# A nanobody against an HPF/RaiA family protein, substitution by substitution

The target is a ribosome-associated protein of the HPF/RaiA family from Alteromonas, possibly one domain of the full protein. The binding site spans two helical stretches and the neighboring strands and loops, and the binder is a 113-residue nanobody (VHH).

Target sequence: MHIKINSRDFSVTPALGKFIDEKMKFALSRYSQRIRVAELTLKDINGPRGGIDKQCTIKMKLNQFKTLVVEDTSEDAYESITACCQRAKRRIERHFNRARSQSRRPSHAQI

Starting nanobody: DVQLQASGGGSVQAGGSLRLSCVASQNISTFTFMGWYRQVPGSQRERVALIIDNMILYAGSVEGRFTISRDNAKNSIYLQMNNLKPEDSAVYYCRATSDRRYWGQGTQVTVSS

Backbone model:
């Protein structure tokens, strides 16, 4: 699985880029052999007016020319990325395996 | 519906400390995104500190001075604010996300020089 990060009218800092990489790997690594490219795009859709304006789109390009797409928009890019990664996980799980139990339990990761 | 109740604001002198609390009406272990934002009148809310799954993130202006934490048994999220400065004066809001997104009502923090 190759991870690609795009931005449009939005700057991706090194800290944000590292966060995106970690969240996408955490969400999708179970299906890494079935995803050719996972592409995350960030866009600022409302600019200085504020509000719900940080749009995250994840495109999961699978083998055999199938693409799954999820999207989430929030006031904060970290929030939209987090929600979008969760939607991507649910979407790919539904595509390949509807009856699967929760895949990871980081039993010692809670604070 | 989930309700978030924020408290612990008040007035302190510069260099002082405050501890903010946010109590949720249901089990916070279901939240994947939670934290604190602040707002000065006329400005947008700004990120202060976040807990995202197993990660903690701070705004650069508060790193080293503020500590975010959670207590799942008390359904609570905390912000310990040390070495407060006048520029930390704002209304502080807690934020939580599960299947829906929630804001608490604000609590005022005022830091005098």
């Amino acid at each position: 699985m190759h991870i690609k990060i795009n931005s449009r009218d939005f700057s991706v800092t090194p800290a944000l880029g590292k966060f995106i990489d970690e969240k996408m790997k955490f969400a999708l690594s179970r299906y890494s052999q079935r995803i050719r490219v996972a592409e995350l795009t960030l866009k600022d859709i409302n600019g200085p007016r504020g509000g719900i304006d940080k749009q995250c789109t994840i495109k999961m390009k699978l083998n055999q020319f199938k693409t799954l797409v999820v999207e989430d928009t929030s006031e904060d890019a970290y929030e939209s990325i987090t929600a979008c990664c969760q939607r991507a996980k649910r979407r790919i799980e539904r595509h390949f395996n509807r009856a699967r139990s929760q895949s990871r339990r980081p039993s010692h990761a809670q604070i | 519906d989930v309700q978030l109740q924020a408290s612990g604001g008040g007035s302190v002198q510069a260099g002082g400390s405050l501890r903010l609390s946010c109590v949720a009406s249901q089990n916070i272990s279901t939240f994947t995104f939670m934290g604190w934002y602040r707002q000065v009148p006329g400005s947008q809310r700004e990120r202060v500190a976040l807990i995202i799954d197993n990660m903690i993130l701070y705004a650069g202006s508060v790193e080293g001075r503020f500590t975010i934490s959670r207590d799942n048994a008390k359904n609570s999220i905390y912000l310990q604010m040390n070495n407060l400065k006048p520029e930390d004066s704002a209304v502080y809001y807690c934020r939580a996300t599960s299947d829906r997104r929630y804001w608490g009502q604000g609590t005022q923090v005022t830091v005098s020089s």

The site includes the target's aromatic F19 and Y78, its acidic D72, E75, D76 and E79, and nearby E22, K23, T82 and Q86. Numbering runs sequentially along each chain and follows no antibody scheme.

All structures here are computed, and every outcome is an assessment of the modelled interface, not a measurement. Each candidate is built from the current lead and compared with it, beginning with the starting nanobody.

## CDR2 and the target's helices

The first candidate changes I to E at position 52, where the isoleucine rests against the target's F19, Y78 and T82. It ranks far worse, and the complex can no longer be modelled with confidence. A likely reason is that burying a carboxylate against aromatic rings strips away its water without supplying a charged partner.

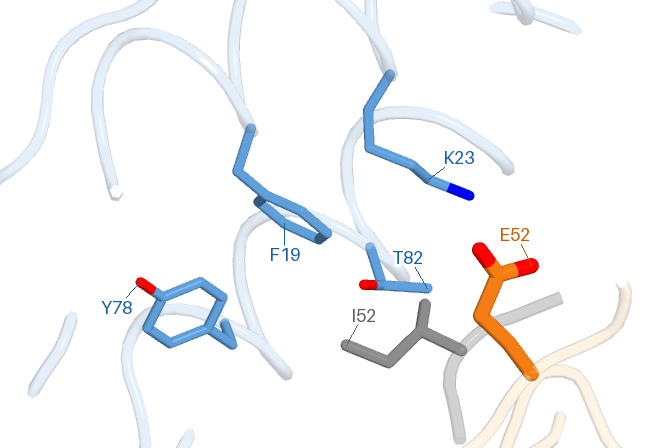
I to E at position 52, overlaid on the earlier design's pose near target F19, K23, Y78 and T82, with the old side chain gray, the new one orange and target residues blue. Each close-up shows one of several predicted models, with close polar atoms joined by dashes; the discussion ignores those that don't recur across predictions.

Next door comes I to M at position 51, a residue with no consistent target contact. The ranking is essentially unchanged. Methionine finds no lasting partner either, so this hydrophobic exchange seems to matter little to the interface, and the lead keeps isoleucine.

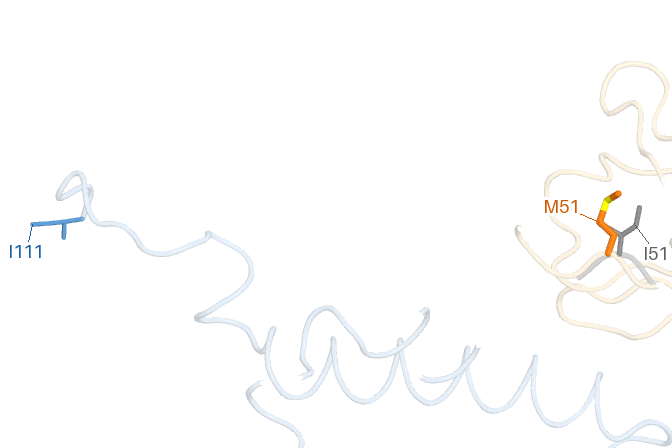
I to M at position 51, with target I111.

The following candidate has L to D at position 57, replacing a leucine that lies against target F19 and Y78. This is predicted to impair binding severely, and no reliable binding geometry emerges. As at position 52, the probable cost is an acid facing a hydrophobic surface.

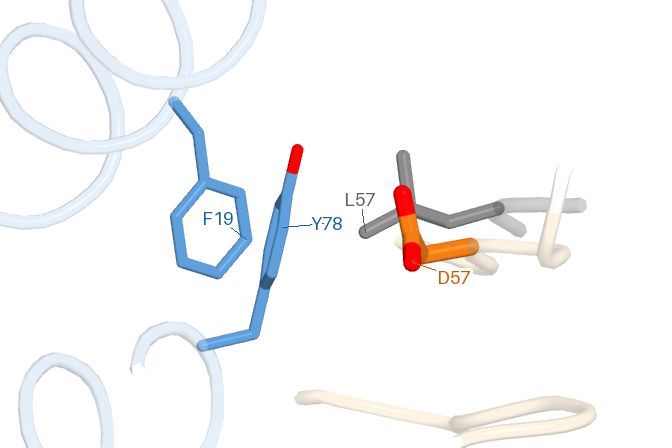
L to D at position 57, with target F19 and Y78.

## CDR3 and the acidic patch

R to H at position 101 replaces an arginine that forms salt bridges with target D72 and E79, leans on E79 and hydrogen-bonds to the backbone of T73. The candidate ranks worse. Histidine hydrogen-bonds to both acids and still touches E79, as binder R95 now does more closely. The salt bridges and backbone bond are gone, however, and the shorter, mostly neutral ring apparently does not make up for them.

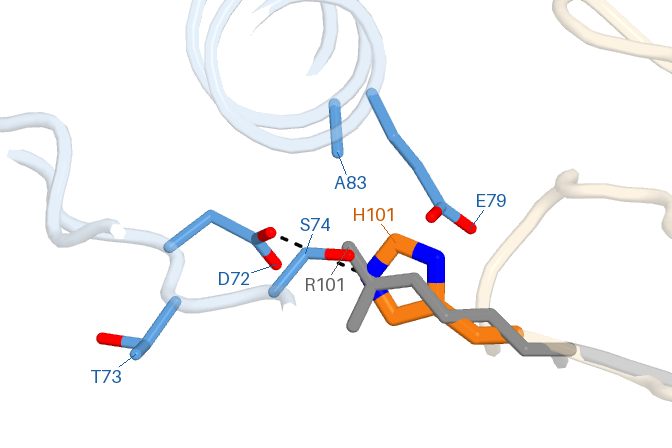
R to H at position 101, with target D72, T73, S74, E79 and A83.

Another CDR3 arginine, salt-bridged to target E79, is the subject of R to Y at position 95. The result ranks far below the current lead, with no dependable placement of the nanobody. Tyrosine is bulky and uncharged, so it may leave the acid without a counter-charge it needs.

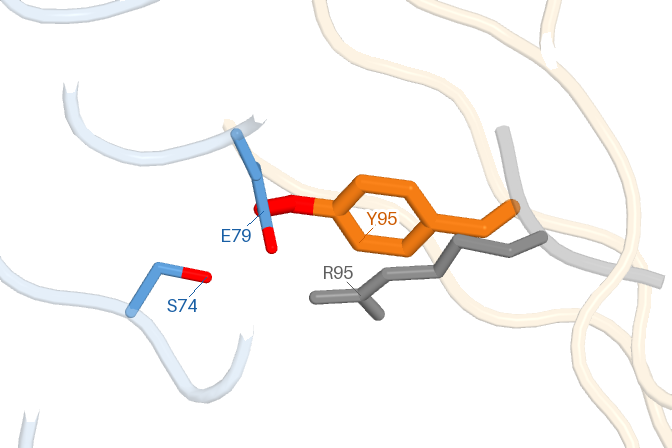
R to Y at position 95, with target S74 and E79.

With T to K at position 97, the residue replaced is a threonine hydrogen-bonded to target E79. Predicted binding is impaired. Lysine only grazes E79, although binder Q44 picks up a hydrogen bond to the backbone of target P48. The binder's R95 and R101 already pair with E79, so another long cation may have little room or use here.

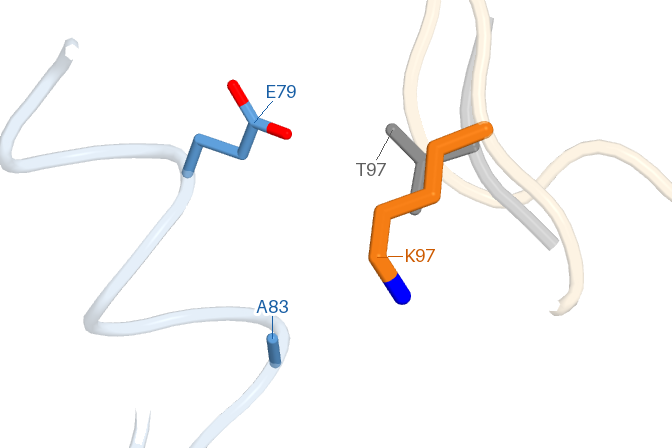
T to K at position 97, with target E79 and A83.

## Across the three CDRs

Two CDR1 substitutions come together: T to I at position 32 and F to K at position 33. The threonine touches and hydrogen-bonds to target Q86, while the phenylalanine sits against Y78 and E79. The pair ranks much worse and leaves the binding mode uncertain. Exchanging a ring for a charge beside the target's Y78 is a plausible cause, but the two effects cannot be separated.

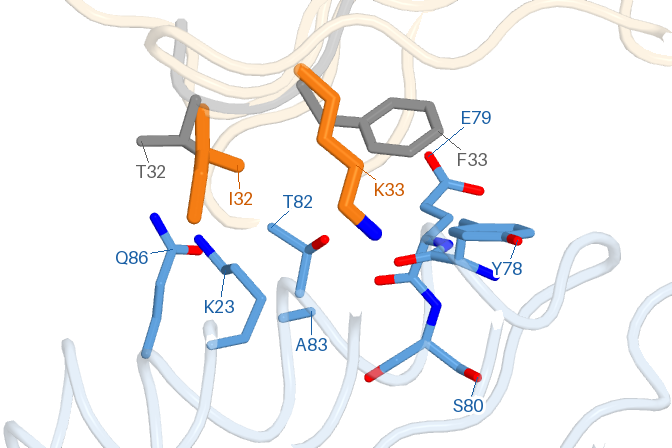
T to I at position 32 and F to K at position 33, overlaid on the earlier design's pose near target Y78, E79, T82 and Q86.

Another candidate combines L to I at position 50 with R to Y at position 101. The CDR2 leucine only brushes target D76 and Y78, and the arginine bridges D72 and E79. Together they are predicted to impair binding. Isoleucine settles against Y78, while tyrosine hydrogen-bonds to D72 and touches S74 and E79. Losing the salt bridges may outweigh these gains, though neither substitution is tested alone.

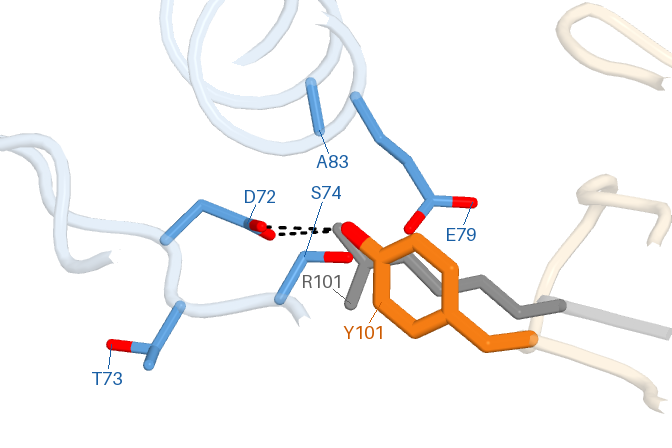
R to Y at position 101, with target D72, T73, S74, E79 and A83.

Back in CDR2, M to F at position 55 accompanies L to P at position 57. The methionine contacts target F19, and the leucine contacts F19 and Y78. This candidate ranks better and becomes the current lead, carrying both substitutions forward. Phenylalanine reaches E22 as well as F19, while proline keeps only Y78.

The interface shifts elsewhere too. Binder Y37 moves its hydrogen bond from target D76 to E79, and binder R47 presses closer to D76. The binder's F33 leaves target Y78, and its T97 loses the hydrogen bond to E79. A broader ring over F19 and a stiffer backbone at 57 could each help, so the credit belongs to the pair.

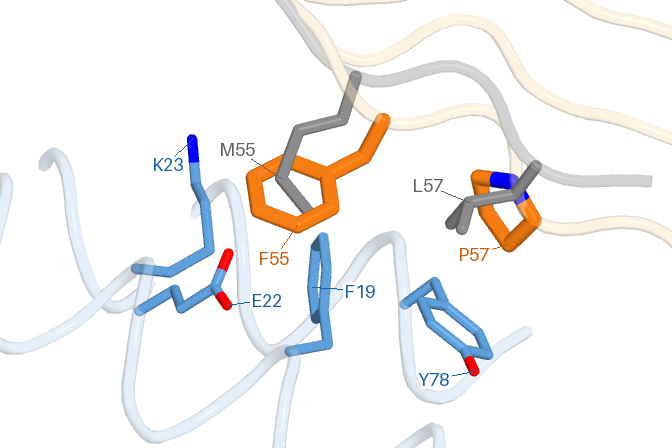
M to F at position 55 and L to P at position 57, with target F19, E22, K23 and Y78.

The next candidate pairs T to R at position 32 with R to F at position 95. In the current lead, the threonine touches target Q86 without a hydrogen bond, and the arginine bridges E75 and E79. Predicted binding suffers badly, and the modelled arrangement is unreliable. The earlier tyrosine result makes losing R95 the natural suspect, but arginine at 32 may contribute.

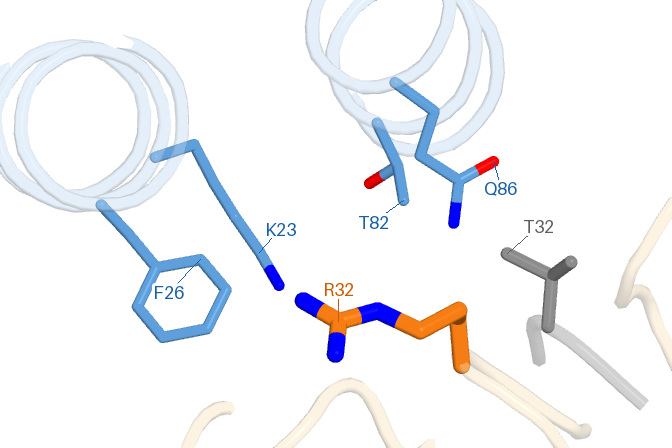
T to R at position 32, with target K23, F26, T82 and Q86.

T to L at position 32 alters that same contact with target Q86 on its own. It is predicted to improve binding, and the leucine joins the current lead. It still rests on Q86, and framework residue Q44 gains contact with target G51. With the threonine's hydrogen bond already absent, a larger nonpolar side chain may simply cover the glutamine better. The earlier isoleucine and arginine each came with a second substitution, so they are not clean comparisons.

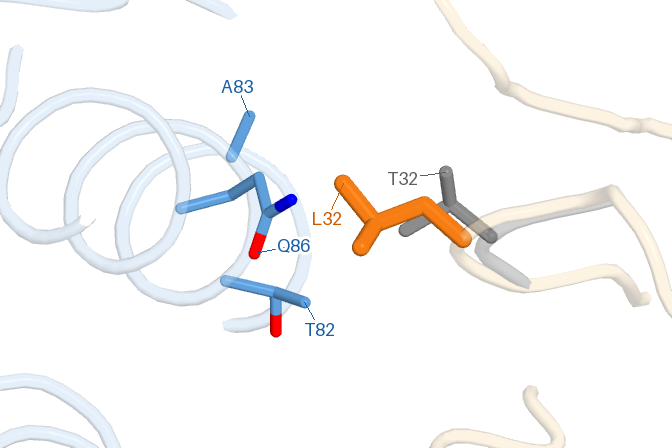
T to L at position 32, with target T82, A83 and Q86.

## CDR2 and CDR1 around the target's T82

I to T at position 52 is tried with F to R at position 55. The isoleucine contacts target F19, Y78 and T82, and the phenylalanine contacts F19 and E22. The ranking drops sharply. Threonine makes only glancing contact with target K23 and T82, and arginine hardly reaches F19, forming no salt bridge with E22. Making both positions polar probably dismantles the hydrophobic cover over the target's rings.

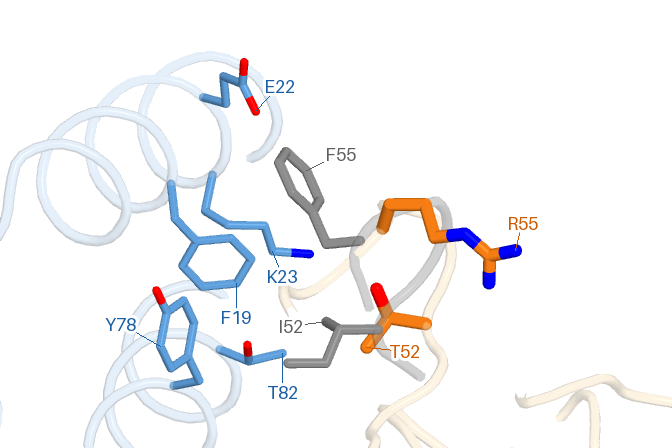
I to T at position 52 and F to R at position 55, with target F19, E22, K23, Y78 and T82.

I to V at position 52 trims one carbon from the side chain touching target F19, Y78 and T82. This candidate ranks worse. Valine keeps F19 and T82 but loses Y78, which suggests that the position needs reach as well as hydrophobicity.

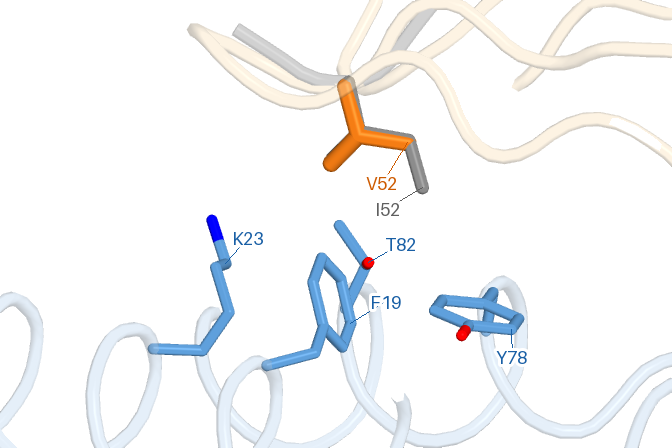
I to V at position 52, with target F19, K23, Y78 and T82.

F to Q at position 33 replaces a ring that now lies against target E79 and T82. Predicted binding stays about level, and the lead retains phenylalanine. Glutamine preserves both contacts and hydrogen-bonds to T82. Binder L50 also meets E79, and binder R101 is no longer close to the like-charged target R87. These gains may just offset losing the ring, which seems dispensable in this lead.

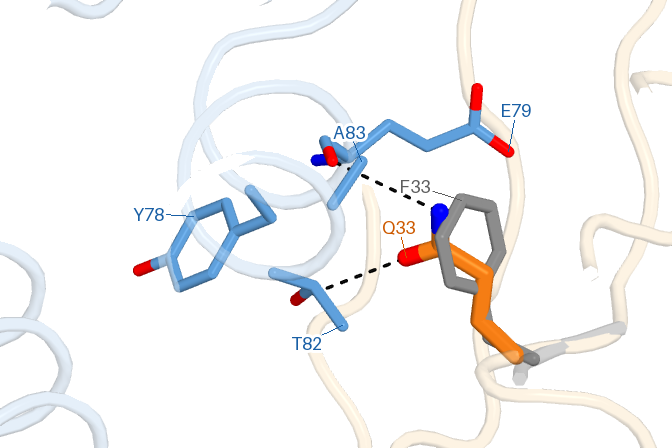
F to Q at position 33, with target Y78, E79, T82 and A83.

## The CDR3 and CDR2 loops at the rim

T to A at position 97 shortens a threonine that by now only skims target E79. The candidate ranks better and takes over as the current lead. Alanine has no consistent target contact, so no new interaction explains the gain. Less crowding near E79 is one possibility, and it would also fit the poorer result with lysine.

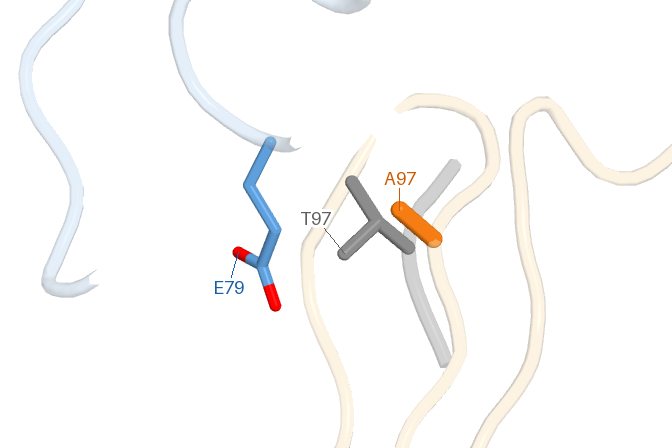
T to A at position 97, with target E79.

R to F at position 101 again replaces the arginine bridging target D72 and E79. The two designs rank about equally, and arginine stays. Phenylalanine lies against target S74 and A83. Binder R95 trades its salt bridge with target E75 for a hydrogen bond to S74, and binder W103 meets E75. New packing may compensate for the lost charge. Histidine and tyrosine were tried in the starting design, so the difference could reflect either the side chain or its surroundings.

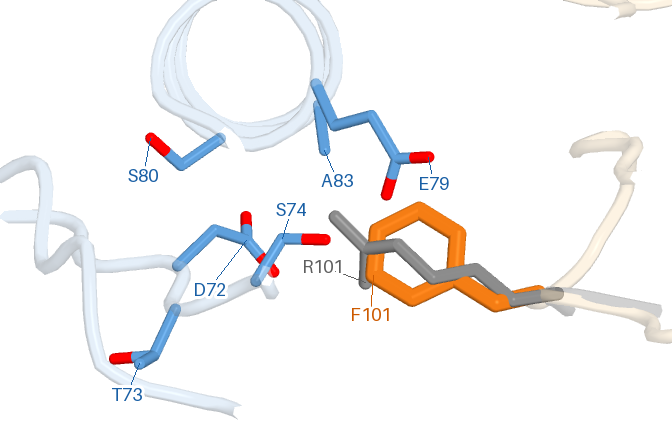
R to F at position 101, with target D72, T73, S74, E79, S80 and A83.

N to S at position 54 concerns a CDR2 residue without a regular partner on the target. Predicted binding hardly moves, and the substitution is not kept. Serine also stays clear of the target, which probably explains the indifference.

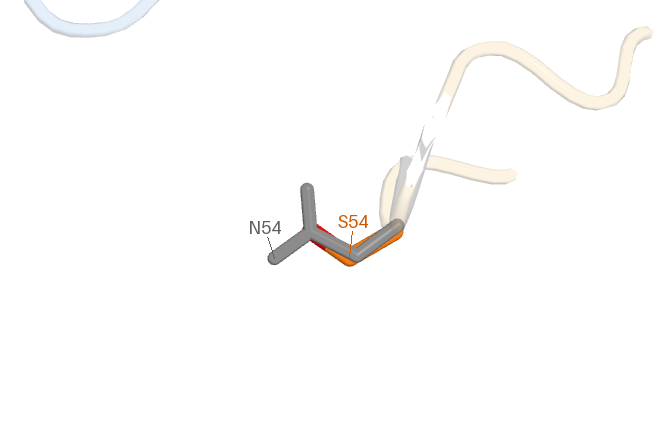
N to S at position 54, with no target residue near enough to draw.

In CDR3, S to V at position 98 likewise replaces a residue with no persistent target contact. The ranking holds about steady, so serine remains. Valine makes no lasting contact either, and its added hydrophobic surface presumably has nothing to bury against.

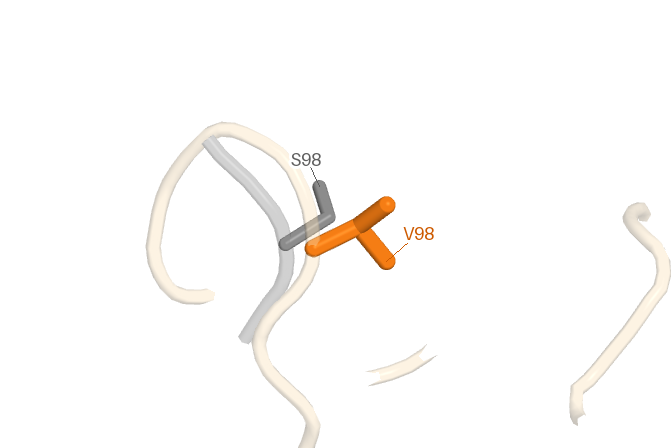
S to V at position 98, with no target residue near enough to draw.

## What this target wants from a binder

The best design carries T to L at position 32, M to F at position 55, L to P at position 57 and T to A at position 97. It ranks far better than the start, and its interface is predicted with confidence.

Final nanobody: DVQLQASGGGSVQAGGSLRLSCVASQNISTFLFMGWYRQVPGSQRERVALIIDNFIPYAGSVEGRFTISRDNAKNSIYLQMNNLKPEDSAVYYCRAASDRRYWGQGTQVTVSS

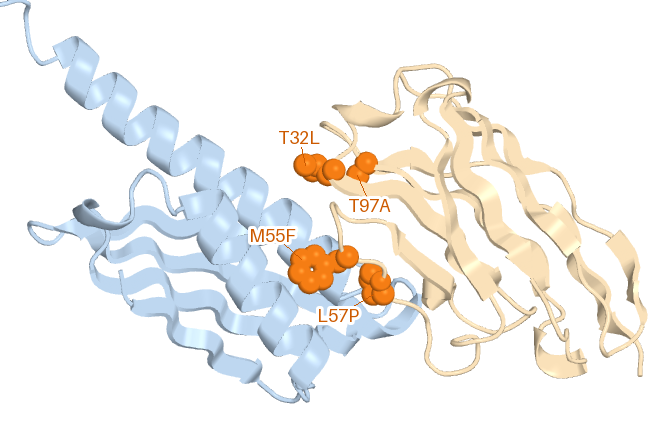
The final complex, with the target pale blue, the binder pale orange and side chains that differ from the start as orange spheres.

The predictions favor nonpolar CDR2 side chains over the target's F19 and Y78. Binder position 52 does best with isoleucine, which spans both rings and T82, supported by F55 and P57 as a pair. Leucine suits position 32 against target Q86, while position 33 accepts phenylalanine or glutamine.

At the acidic patch, the predictions favor arginine at binder position 95, facing target E75 and E79, and a small residue at 97. Binder R101 bridges target D72 and E79, though phenylalanine does about as well in the final design. The binder's Y37, Q44, R47 and D53 complete the modelled interface, including salt bridges from R47 to target D76 and from D53 to target K23, but none of them is varied.

The predictions argue against acids at binder positions 52 and 57, a shorter side chain at 52, polar residues at 52 and 55 together, aromatics at 95 and lysine at 97. The substitutions tried at 51, 54 and 98, which lack consistent target contact, make little predicted difference.